Mutations in a minibinder against an N-acetyltransferase domain-containing protein

The starting design was an 87-residue helical minibinder, modeled with its second and third helices lying against an N-acetyltransferase domain-containing protein. All structures and binding effects here are computed predictions, not measurements.

Target sequence: MVHLFEGDNMNIEYKETHDFTREQLEELFLSVEWSSGHYPDKLVIAMKNFKTVISAWDGDKLIGMICAMDDGIMNAYVHYLLVNPKYHGLKIGRTLVSMIKEHYKDYLRIAVIAYDKELHFYENCGFEKSKDASPMFITSLWT

Starting binder: SAAAALLAKFSPYYIEAVRGNAELVYDIVRTAGMSRAELEELVEDLAEDRGSKERISLLTYLLEEVAANDDGAAMKEFLRLMRRKVQ

Predicted structure:
Amino acid sequence: MVHLFEGDNMNIEYKETHDFTREQLEELFLSVEWSSGHYPDKLVIAMKNFKTVISAWDGDKLIGMICAMDDGIMNAYVHYLLVNPKYHGLKIGRTLVSMIKEHYKDYLRIAVIAYDKELHFYENCGFEKSKDASPMFITSLWT
Amino acid sequence: SAAAALLAKFSPYYIEAVRGNAELVYDIVRTAGMSRAELEELVEDLAEDRGSKERISLLTYLLEEVAANDDGAAMKEFLRLMRRKVQ
């Protein structure tokens, strides 16, 4: 997969780290127009507290990430999955999900709350839309 | 104009990221010697990542701009496939 675009186009590297600068997080989150990008200092702390953070890099540039919380044995919840729109079409989102699925392969449930426009993407990744459950929020951040 | 109306729907930061994507995709299609099947796969991957016809329309518009002087067969076929995605 990575070899489809070998040469001088780019090399995408994946890391498991919780350490990010506020500038890296701000740039990535605002590139996808997520309101959490207006709270980069909180994002730095949040990344240290997520149980699993997998990130995608173009050199020193953070271009994508997936973040999950878990209970250590049964349930994992993916809260952030984002890819800088400059890098769409390169299967980065699918790769991040694949890595999360491998990490949690022995868990009973991996959950995500998806926008309707993302349903096709997640279904192609092996998720199934709930038939009779709805997410419920108390929030001022709807993106 | 129609172009102005489309651009007004997106933030400047998002538009610049999508312009960068258009430039990246243009370079790939121009240089990689892609078969029609590979072009179709790229179109499907882009459409999947964008998630909406509006966002695919923005990318397609910017691709037309970036590739304005390219007469290559692969690029013409790629743009044709992209246009079909927004119809």

The interface centered on the target loop from Pro85 to Lys91. Binder Tyr14, Ala17 and Asn21 met it from helix 2, and Glu41, Asp45, Leu46, Asp49 and Arg50 from helix 3. Binder Ser11 also reached target Glu33, and binder Glu48 reached target Arg94. Each trial mutated the running best binder, initially this design, and was compared with it.

Trial 1 was Val18Thr, at a helix 2 position with no consistent target contact. It ranked far lower, and the binder could not be placed reliably. Threonine is about the size of valine, so its polarity may have unsettled the binder's own packing.

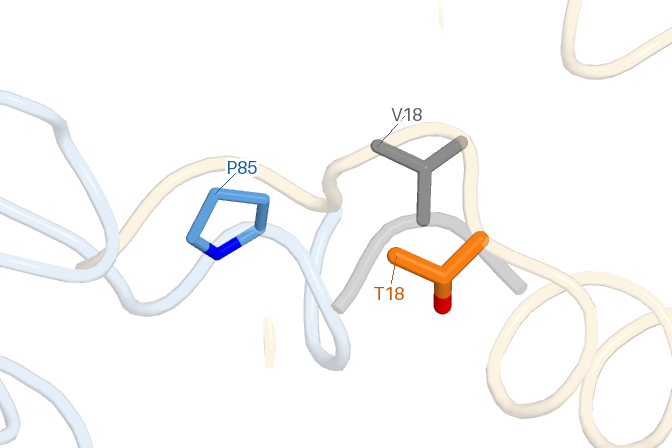
Val18Thr overlaid on the earlier pose near target Pro85, with the old side chain gray, the new one orange and the target blue. Here and below, any dashes link polar atoms that lie close in one sampled model; the text goes by what most predictions agree on, which may be fewer bonds.

Trial 2, Glu41Lys, replaced a glutamate that formed a salt bridge with target Lys91. Predicted affinity was much lower, with no dependable binding arrangement. Turning an attractive pair into two positive charges was the likely cause.

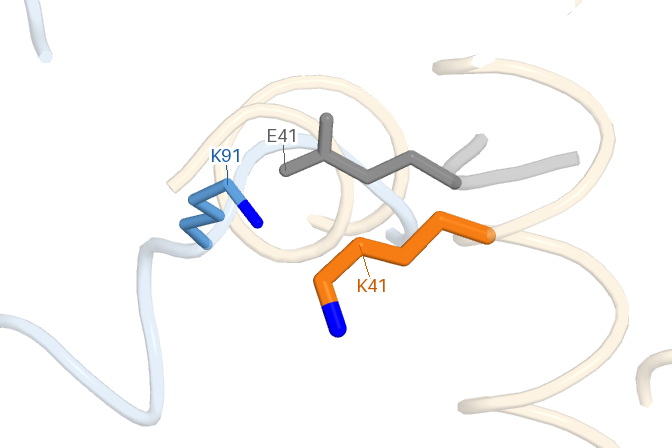
Glu41Lys overlaid on the earlier pose, with target Lys91.

In trial 3, Tyr14Ser removed a ring that rested against target Glu33 and Pro85. This was predicted to diminish binding greatly. Serine hydrogen-bonded to Glu33, but the binder shifted and its Glu48 lost target Phe121 and Asn124. The ring probably helped set the binder's orientation.

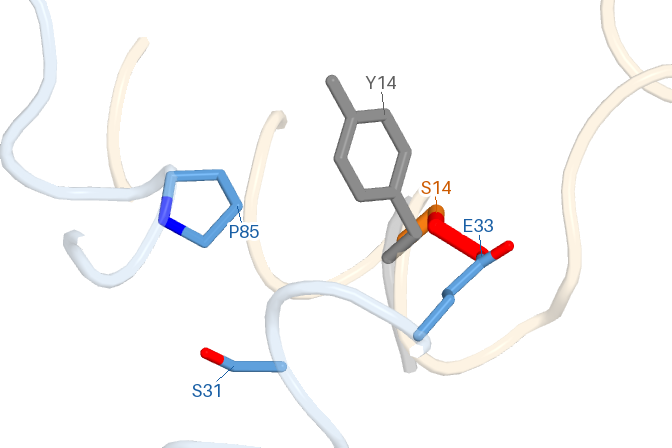
Tyr14Ser with target Ser31, Glu33 and Pro85.

Trial 4 combined Tyr13Glu/Ile28Arg in helix 2, where the tyrosine had no regular target partner and the isoleucine touched target Phe5. The pair ranked higher and became the running best. Arg28 kept the Phe5 contact and hydrogen-bonded to the backbone of target Gly89, while Glu13 grazed target Leu30. The added bond may have helped, though neither mutation was tested alone.

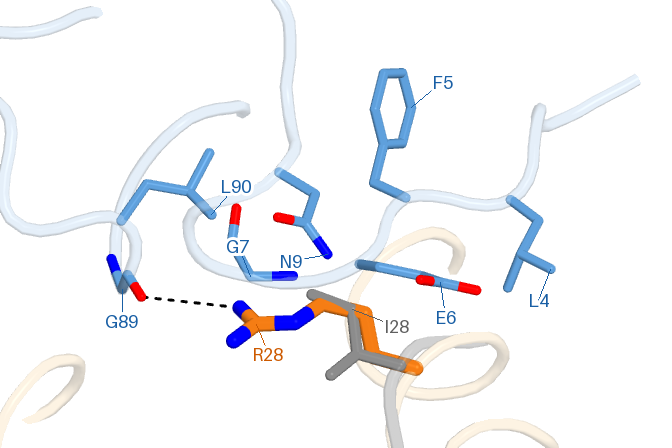
Ile28Arg with nearby target residues, including Phe5 and Gly89.

Trial 5, Asn21Leu, changed a residue that lay against target Pro85 and Lys86 and hydrogen-bonded to the target backbone at Lys86 and His88. The variant ranked far lower and had no convincing placement. Leucine is similar in size but cannot make those bonds, which suggests that the amide mattered.

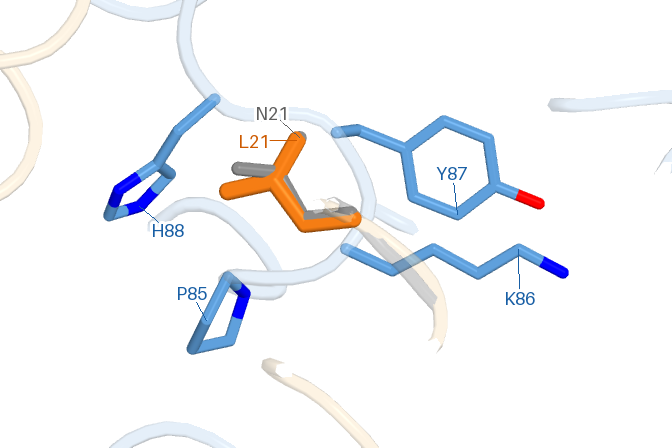
Asn21Leu overlaid on the earlier pose, with target Pro85 through His88.

Trial 6 was Glu48Val. The glutamate had a salt bridge to target Arg94, a hydrogen bond to target Asn124 and contact with target Phe121. Predicted affinity was lower. The binder shifted, with valine against target Glu118, Phe121 and Tyr122, and this packing apparently did not make up for the lost polar bonds.

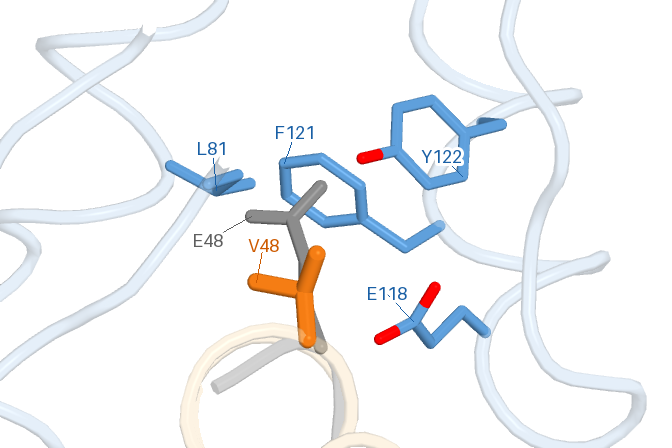
Glu48Val with target Glu118, Phe121 and Tyr122, the old binder overlaid on the new pose.

In trial 7, Tyr14Glu put an acid in place of the ring touching target Glu33 and Pro85. It ranked far lower. Glu14 made a backbone hydrogen bond to Glu33 but brought like charges together, and as the binder moved, its Ser11 and Arg55 lost interactions with that glutamate. Since serine also fared badly, losing the ring seems the common problem, perhaps compounded here by repulsion.

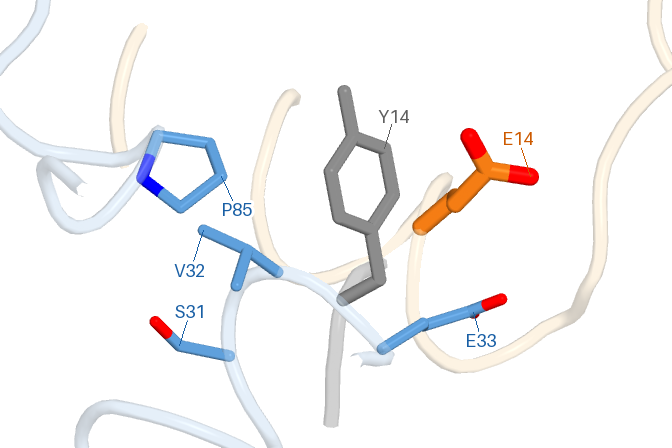
Tyr14Glu with target Ser31, Val32, Glu33 and Pro85.

Trial 8 was Phe10Met/Ser11Glu/Arg28Gly. In the binder's first loop, Phe10 brushed target Glu33 and Ser11 hydrogen-bonded to it, while Arg28 in helix 2 contacted target Phe5 and Gly89. The set was predicted to diminish binding sharply, and no reliable complex emerged. An acid beside Glu33 or a flexible glycine within a helix could each have contributed.

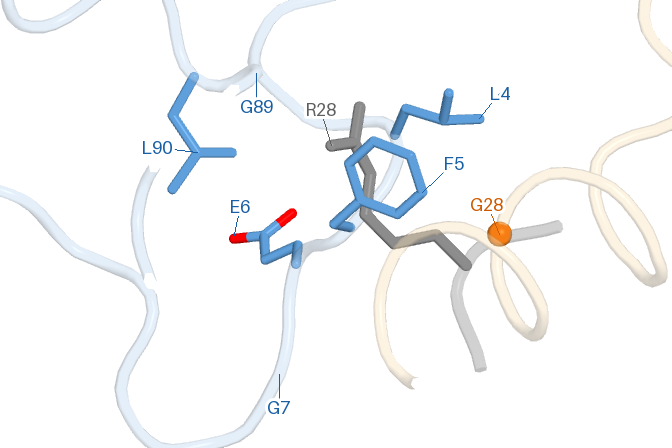
Arg28Gly with nearby target residues, including Phe5 and Gly89.

Trial 9 introduced Leu42Val/Leu46Tyr/Arg55Ala. In helix 3, Leu42 grazed target Gly89 and Leu46 sat against target His88 and Gly89. Arg55, in helix 4, paired with target Glu33 but also lay near the positive target Lys117. The variant ranked lower. Tyr46 kept the leucine's partners, while Val42 and Ala55 made no lasting contact. Either the lost salt bridge or altered packing could be responsible.

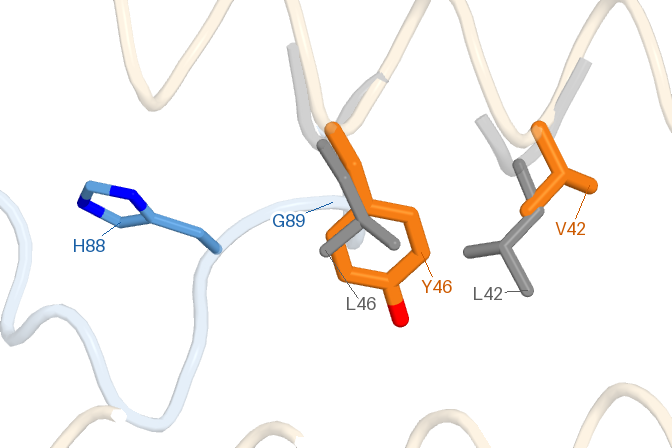
Leu46Tyr and Leu42Val with target His88 and Gly89.

Trial 10 was Leu24Met/Thr60Ile/Leu62Ala. Leu24 in helix 2 touched target Lys86, and the two helix 4 residues had no consistent target contact. Predicted affinity was higher, making this the running best. Met24 reached target Met10, Lys86 and Tyr87, while Ile60 and Ala62 stayed off the interface. Flexible methionine may have fitted this patch better, but changes within the binder could equally explain the gain.

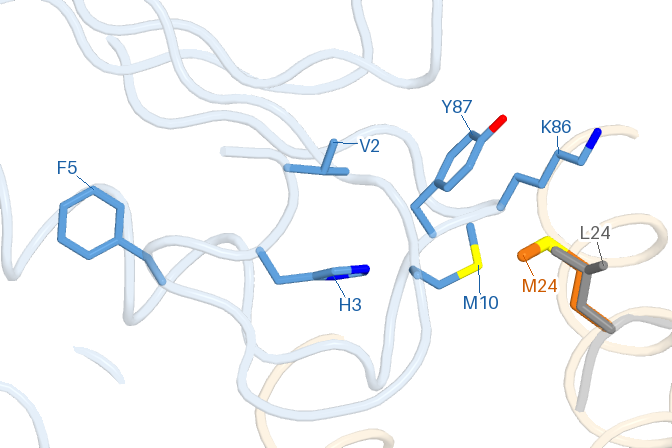
Leu24Met with nearby target residues, including Met10, Lys86 and Tyr87.

Trial 11, Gly72Ser, altered a binder loop residue with no regular target partner. The ranking hardly moved, and the mutation was not kept. Serine found no partner either, consistent with a position outside the interface.

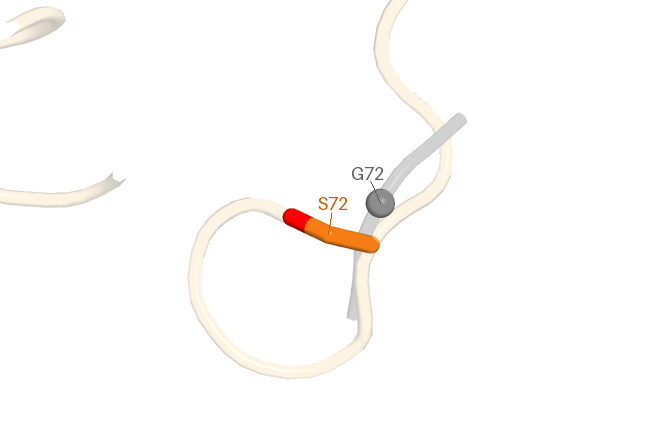
Gly72Ser, with no target residue close enough to draw.

Trial 12 combined Ala17Ser/Asn21Leu/Arg50Phe. Ala17 and Asn21 lay against target Pro85 and Lys86, Arg50 lay against target His88, and both Asn21 and Arg50 hydrogen-bonded to that loop's backbone. Predicted affinity was far lower. Ser17 only skimmed the loop, while Leu21 and Phe50 touched it without those bonds. Asn21Leu is the main suspect, given its effect alone.

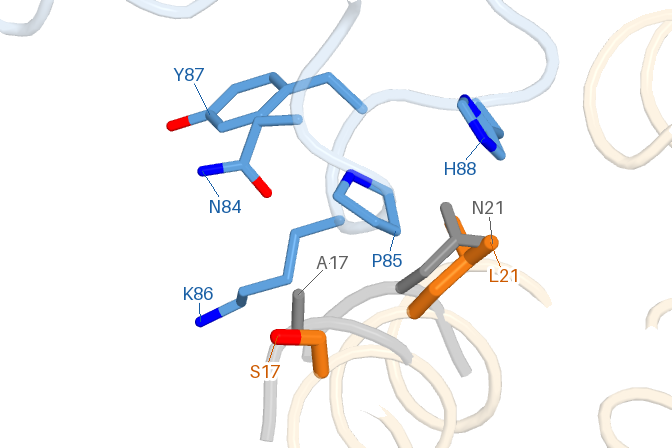
Asn21Leu and Ala17Ser with target Asn84 through His88.

In trial 13, Lys9His/Met24Asp replaced a helix 1 lysine that brushed target Glu33 and the methionine touching target Met10, Lys86 and Tyr87. It ranked about the same, so the running best stood. His9 still brushed Glu33, and Asp24 formed a salt bridge with Lys86 that may have offset the lost packing.

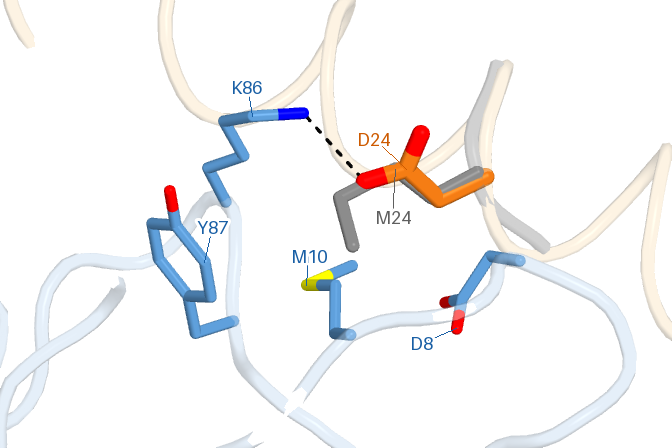
Met24Asp with target Asp8, Met10, Lys86 and Tyr87.

Trial 14, Arg50Tyr, changed a residue that hydrogen-bonded to the backbone of target Pro85 and leaned on target His88. It was predicted to boost binding and was carried forward. Tyr50 kept the His88 contact without the hydrogen bond, and binder Tyr14 gained contact with target Val32. A ring may suit the histidine better. Phenylalanine had appeared here only alongside Asn21Leu, which could have masked any benefit.

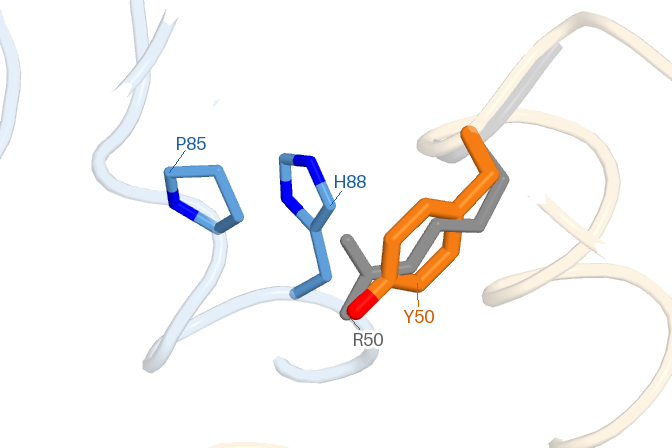
Arg50Tyr with target Pro85 and His88.

Trial 15 was Val18Lys, at a valine that now grazed target Pro85. It ranked far lower. Lysine only brushed target Pro85 and His88, and the small contact changes do not explain the drop. Together with the threonine result, this suggests a need for a nonpolar side chain here.

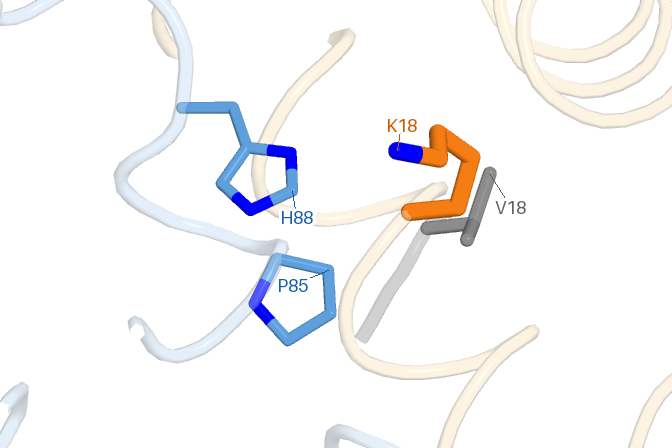
Val18Lys with target Pro85 and His88.

In trial 16, Ser11Thr modified a residue that held target Glu33 through backbone and side-chain hydrogen bonds. Predicted affinity was essentially unchanged, and serine stayed. Threonine made the same contacts, presumably because it also carries a hydroxyl.

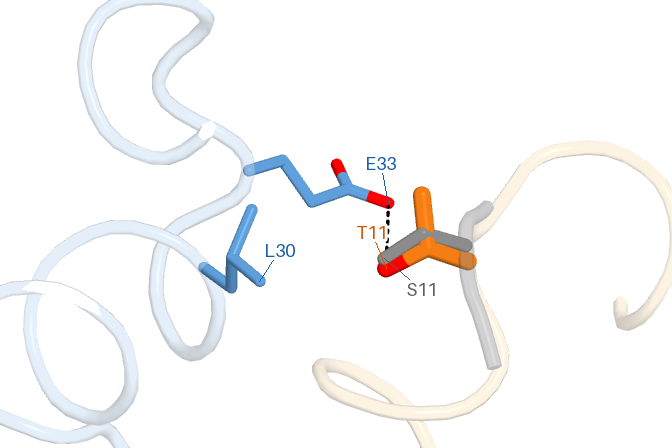
Ser11Thr with target Leu30 and Glu33.

Trial 17 was Lys9Arg/Ala17Asp/Glu48Trp. Lys9 grazed target Glu33, Ala17 touched target Pro85 and shared a backbone hydrogen bond with target Lys86, and Glu48 engaged target Arg94, His120, Phe121 and Asn124. The combination ranked far lower. Arg9 had no lasting contact, Asp17 gained a salt bridge to Lys86, and Trp48 lay against Arg94, Phe121 and Asn124 without the glutamate's polar bonds. That loss echoes Glu48Val, although the other mutations may share the blame.

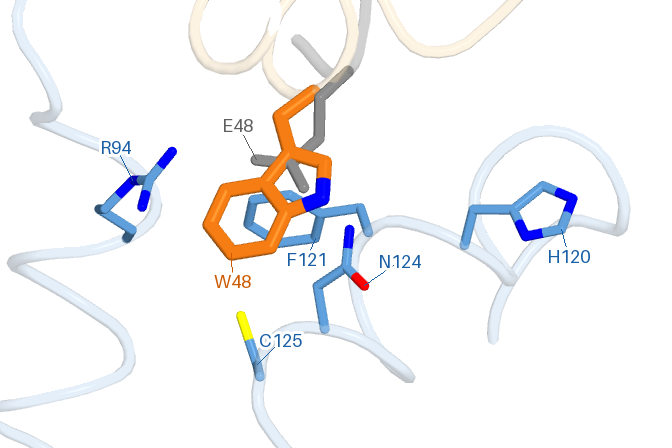
Glu48Trp with nearby target residues, including Arg94, Phe121 and Asn124.

The best design overall came from trial 14 and carried Tyr13Glu/Leu24Met/Ile28Arg/Arg50Tyr/Thr60Ile/Leu62Ala. It ranked far higher than the start, and its interface was predicted with confidence.

Final binder: SAAAALLAKFSPEYIEAVRGNAEMVYDRVRTAGMSRAELEELVEDLAEDYGSKERISLLIYALEEVAANDDGAAMKEFLRLMRRKVQ

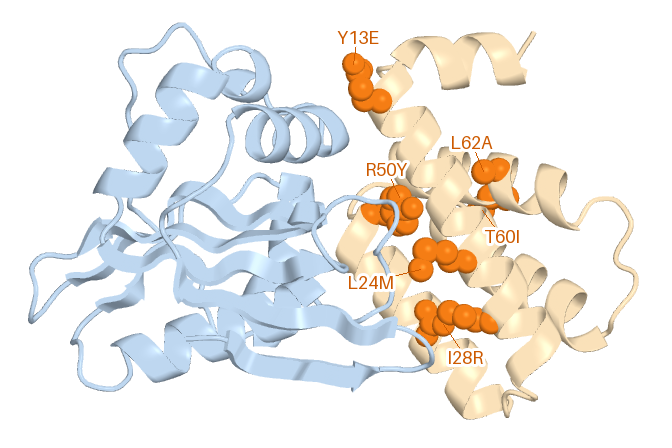
The final complex, with the target pale blue, the binder pale orange and side chains that differ from the start as orange spheres.

The predictions favor a binder that holds the target's Pro85 to Lys91 loop through close packing and hydrogen bonds to its backbone. On the binder, that means tyrosine at 14, asparagine at 21 and tyrosine over arginine at 50, with Ala17, Leu46 and Asp49 completing the contact. They also favor acids at binder positions 41 and 48, facing target Lys91 and Arg94. Either serine or threonine suited binder position 11, beside target Glu33. Binder Arg28 and Met24 arrived in favorable combinations, though position 24 also appeared to accept aspartate.

The changes to avoid, by these predictions, are removing the binder's ring at 14, making 18 polar or charged, reversing the charge at 41, and trading the polar bonds at 21 or 48 for hydrophobic contact.